The target was the PurQ subunit of phosphoribosylformylglycinamidine synthase from Alkaliphilus metalliredigens: MRFGIVVFPGSNCDIDCYYVLKDELQQEVEYIWHEEELKEGFDCIILPGGFSYGDYLRCGAVAQFSKVMEGVKVYAHAGGLVVGICNGFQILTEAGLLPGALVRNKGLKFICDTTPLKVTEANSPFTNQYQKGEVIQIPIAHGEGNYVVDEVTLAEMKTKGQILFTYGENPNGSTGDIAGICNEGKNVMGLMPHPERASEALLGNVDGKKFFQSIMHYLEGGKNND

The starting design was an 88-residue minibinder: MRKNLTPEEREELREKINEFNRENRKFLEGKMTKEEFRKLRAEEEEFKAEEILDLTDEDFADLFGFSLEEYEKQMAYSKKRYERLLNR

The site combined exposed hydrophobic side chains with charged and backbone groups. Binder helices 1 and 2 lay against target G10, N12, D14, I15, Y18, Y31 and Y53. Helix 3 and its flanking loops met target F51, R58, V62 and F65, and helix 4 ran past target L57 to E94 and A101. All structures and effects described here are computational predictions that have not been checked by experiment.

The first mutant, L53Y/Q74G/R81W, performed about as well as the starting design in silico. Binder L53 had only grazed the target, while Q74 had rested on target A61, Q64 and F65, and binder R81 had formed a salt bridge with target E94. Glycine removed a side chain and tryptophan a charge, but the mutant could not be placed reliably, so the neutral result went unexplained. The starting design remained the parent sequence.

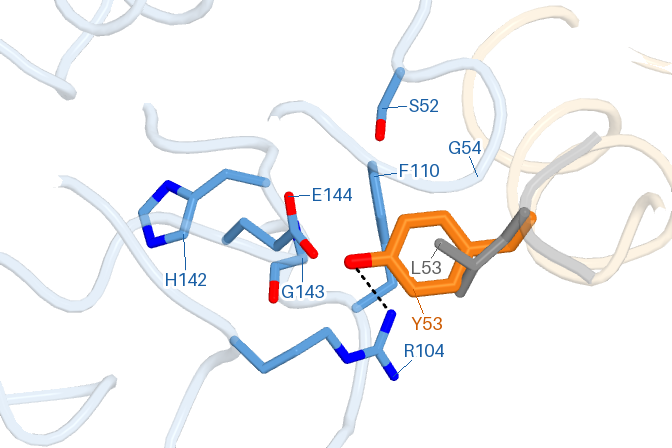
L53Y near target G54, F110 and H142, with the old binder laid onto the new pose (old side chain gray, new one orange, target residues blue). Only one of the repeated predictions is pictured each time, with dashes for its possible hydrogen bonds; only those that persist from model to model count as bonds in the text.

L28I/F37Y/K48L was a predicted gain and became the parent sequence. The pose shifted, and binder I28 lay against target V7, Y31 and W33, where leucine had met Y18 and Y31. Binder Y37 retained the contact with target I15 and added a hydrogen bond to D14, which a phenylalanine side chain cannot make. Binder L48 gave up lysine's hydrogen bond to the target G10 backbone and settled against the rings of F51 and Y53. Better hydrophobic matching and the new hydrogen bond may both have contributed, but no substitution was isolated.

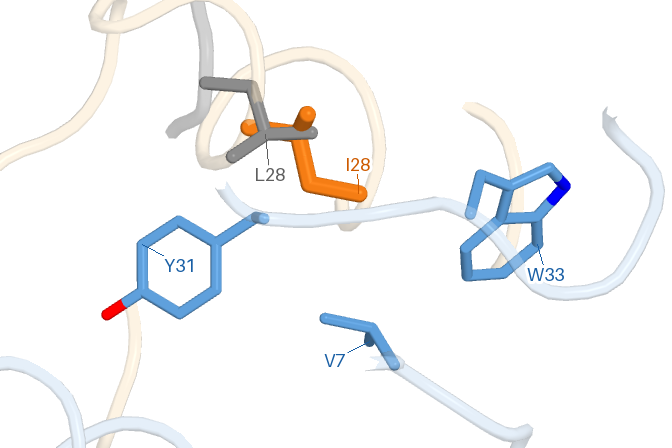
L28I beside target V7, Y31 and W33, with the old binder laid onto the new pose.

N24Y/Q74I underperformed the new parent sequence in silico and was dropped. In helix 1, Y24 touched target W33 as asparagine had, while in helix 4, I74 turned a marginal contact into packing against target A61 and F65. However, binder I28 lost target V7 and Y31, and binder R25 lost target W33, suggesting that helix 1 sat less well.

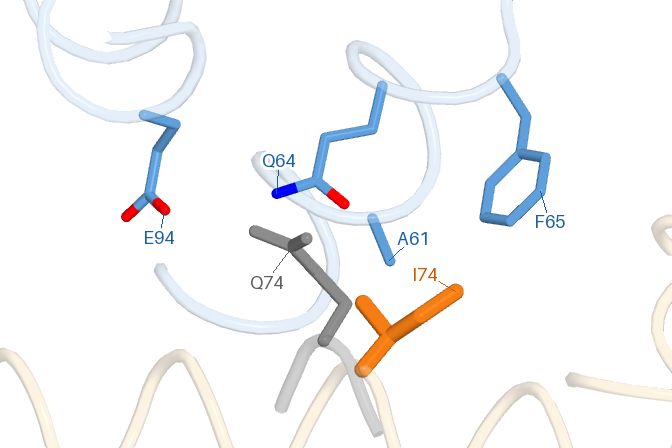
Q74I beside target A61, Q64, F65 and E94.

N21Q/F27Q/F66Y left predicted binding essentially unchanged and was not retained. Binder Q21 still met target W33. Binder Q27 kept target Y31 but lost I15, and binder Y66 kept target V62 and F65 but lost A61. New salt bridges, from binder R2 to target D55 and binder R41 to target D14, may have offset the reduced packing.

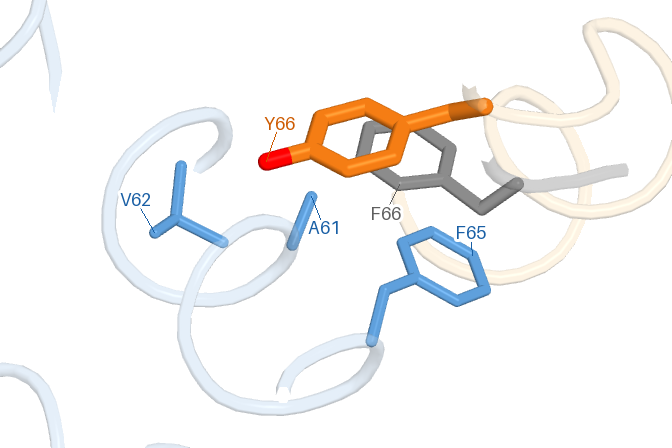
F66Y beside target A61, V62 and F65.

By the model, N21Y/R38W/D57Y was less likely to bind, so the parent sequence stood. Binder Y21 reached target V7 as well as W33. The other new rings replaced charged side chains, removing the salt bridges from binder R38 to target D16 and from binder D57 to target R58. Binder W38 still touched target I15, but Y57 made little contact, so the added bulk probably did not repay the lost charge pairing.

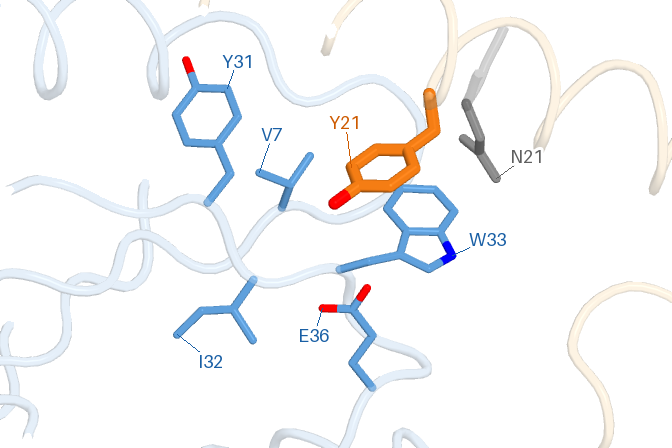
N21Y near target V7, Y31 and W33, with the old binder laid onto the new pose.

I28L/A49R was also a predicted loss and was discarded. Restoring leucine at binder position 28 preserved contact with target Y31 and W33 but not V7. In helix 2, R49 met target F51 as alanine had, bringing a charge with no salt bridge to balance it. Either the altered branching or the long, charged side chain could have been responsible.

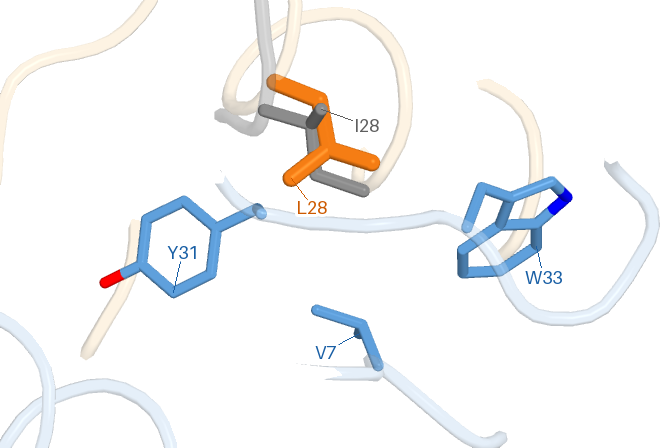
I28L beside target V7, Y31 and W33.

R25E/L53M/Y82P roughly matched the parent sequence in silico and was not carried forward. Binder E25 lost the contact with target W33, while M53, in a loop, left target F51, kept Y53 and gained packing and a backbone hydrogen bond with R58. Binder P82 retained target A101 and V103 but lost Y56, L57 and the hydrogen bond to E94. Because proline also tends to disrupt helices, this end of helix 4 may have mattered little, or gains elsewhere may have compensated.

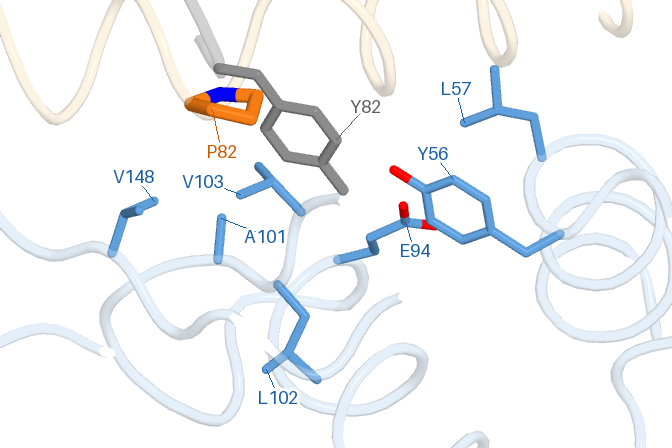
Y82P among target Y56, L57, E94, A101 and V103.

E45Y/L55E produced a large predicted loss and was rejected. In the parent sequence, E45 lay against target F51, and the binder L55 backbone hydrogen-bonded to target R58. No dependable binding geometry emerged for the mutant. Crowding near target F51 or loss of a hydrophobic side chain supporting the binder loop were possible causes.

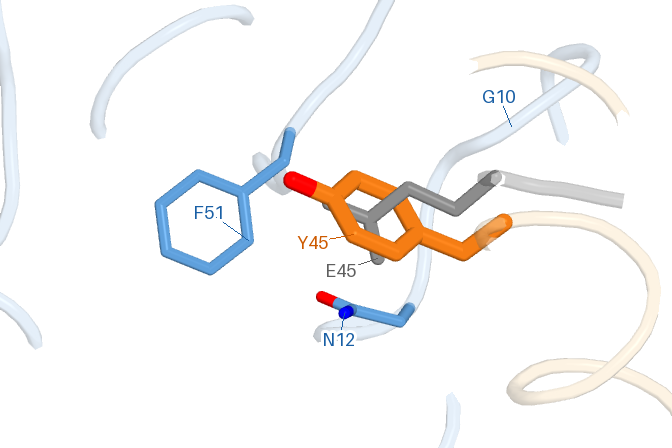
E45Y near target G10, N12 and F51.

R41Y/R81Y/L86Y was likewise expected to hurt severely and was set aside. Binder R41 had hydrogen-bonded to the backbone of target F8 and S11, binder R81 had engaged target E94 and G100, and binder L86 had touched target V148. The mutant's placement was too uncertain to assign contacts. Rigid, neutral tyrosines may have been unable to reproduce the arginines' polar interactions.

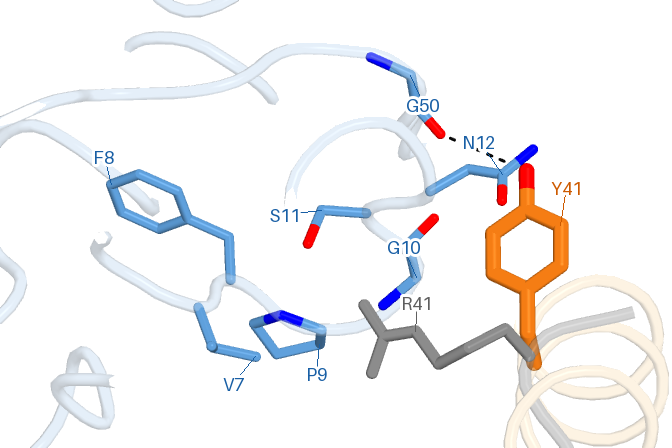
R41Y beside target F8, P9, G10 and S11.

P7E/R41Q/Q74I outperformed the parent sequence in silico and replaced it. Binder Q41 lost the hydrogen bond to target F8, kept that to the S11 backbone and added one to D14, so a positive charge appeared unnecessary here. Binder I74 again supplied a nonpolar surface for target A61 and F65, while position 7 made no lasting contact before or after. Q74I had also appeared in a losing mutant, so it did not guarantee a gain.

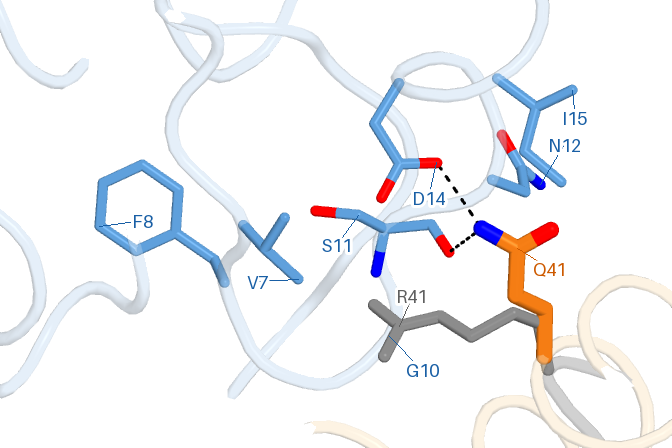
R41Q beside target F8, S11, N12 and D14.

Against this parent sequence, N24Y/K31E/S78A was a predicted loss and was not kept. Binder Y24 extended beyond target W33 to V7 and P9 and hydrogen-bonded to the G10 backbone. Binder position 31 remained without a stable partner, and position 78 only skimmed target L57 and E94 in either form. Losses elsewhere, including the salt bridge from binder R81 to target E94, may have outweighed the tyrosine's contacts.

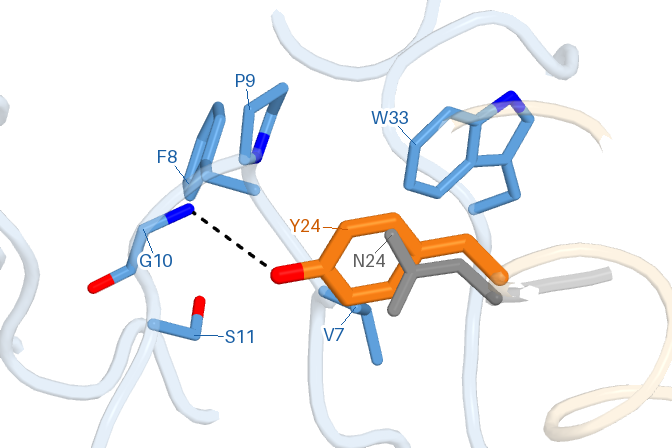
N24Y beside target V7, P9, G10 and W33.

E23L/N24Y was neutral by the model, leaving the parent sequence in place. Binder Y24 made the same expanded contacts, and position 23 had no persistent partner as either residue. Binder E44 again lost target G10, and binder T56 lost its backbone hydrogen bond to target R58. The larger ring therefore seemed to redistribute contacts without a net benefit.

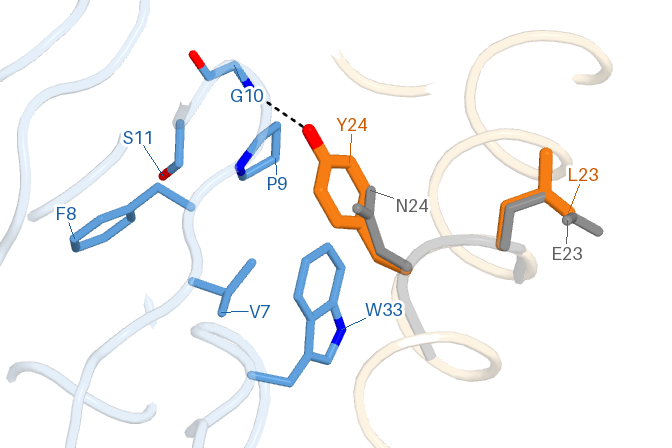
N24Y and E23L, with target V7, P9, G10 and W33.

N24I/L86V was more likely to bind, by the model, and became the parent sequence. Binder I24 met target W33 as asparagine had, while the shorter V86 nearly withdrew from target V148. No new contacts appeared to explain the gain, and binder Y82 lost its hydrogen bond to target E94. A compact, nonpolar side chain may have suited the tryptophan ring better, although the substitutions were not separated.

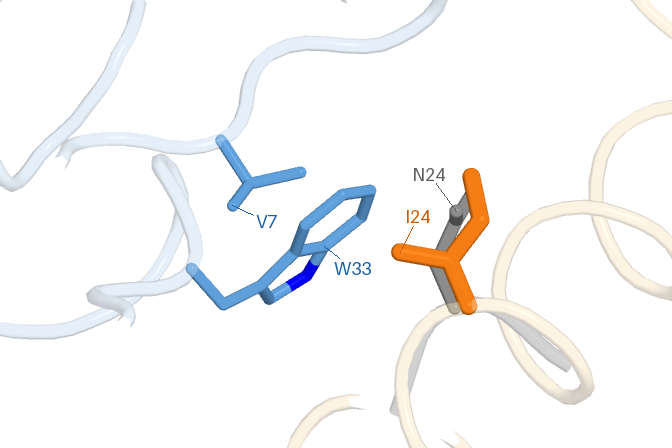
N24I beside target V7 and W33.

F66M/M75Y/S78Y fell far below the parent sequence in silico and was rejected. Binder F66 had covered target V62 and F65, binder M75 had touched target L57, and binder S78 had hydrogen-bonded to target E94. Tyrosines about a turn apart could have crowded this face of helix 4, but without a reliable modelled complex that remained conjecture.

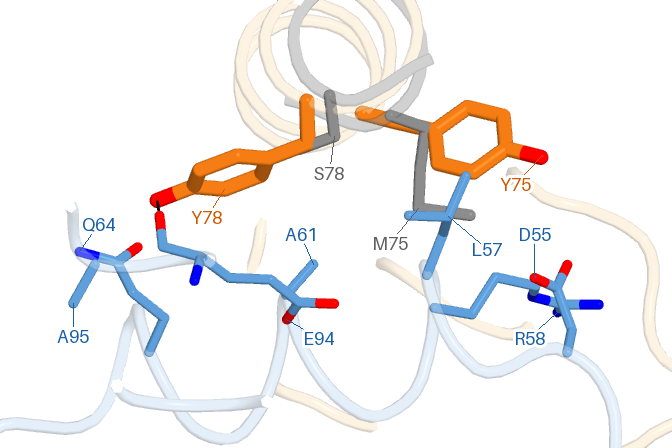
S78Y and M75Y near target L57, R58, A61 and E94.

The best design carried P7E/N24I/L28I/F37Y/R41Q/K48L/Q74I/L86V and far outperformed the start in silico, with a moderately confident predicted interface: MRKNLTEEEREELREKINEFNREIRKFIEGKMTKEEYRKLQAEEEEFLAEEILDLTDEDFADLFGFSLEEYEKIMAYSKKRYERLVNR

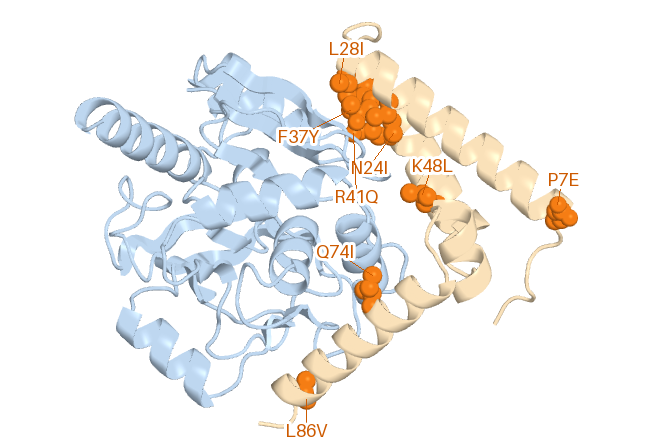
The final complex, with the target pale blue, the binder pale orange and side chains that differ from the start as orange spheres.

Although substitutions were only assessed in groups, the predictions favored aliphatic side chains against the target's aromatic patches: isoleucine at binder positions 24 and 28 by target W33, leucine at 48 by target F51 and Y53, and isoleucine at 74 by target F65. They also favored hydrogen-bond donors, binder Y37 and Q41, facing target D14. The best design retained phenylalanines at 60, 64 and 66 over target Y53, V62 and F65, and salt bridges from binder R38, D57 and R81 to target D16, R58 and E94, respectively. The predictions generally disfavored combinations that replaced such charged partners with aromatic rings or placed tyrosine at binder positions 41, 45, 75 or 78, and no mutant with tyrosine at 24 brought a predicted gain.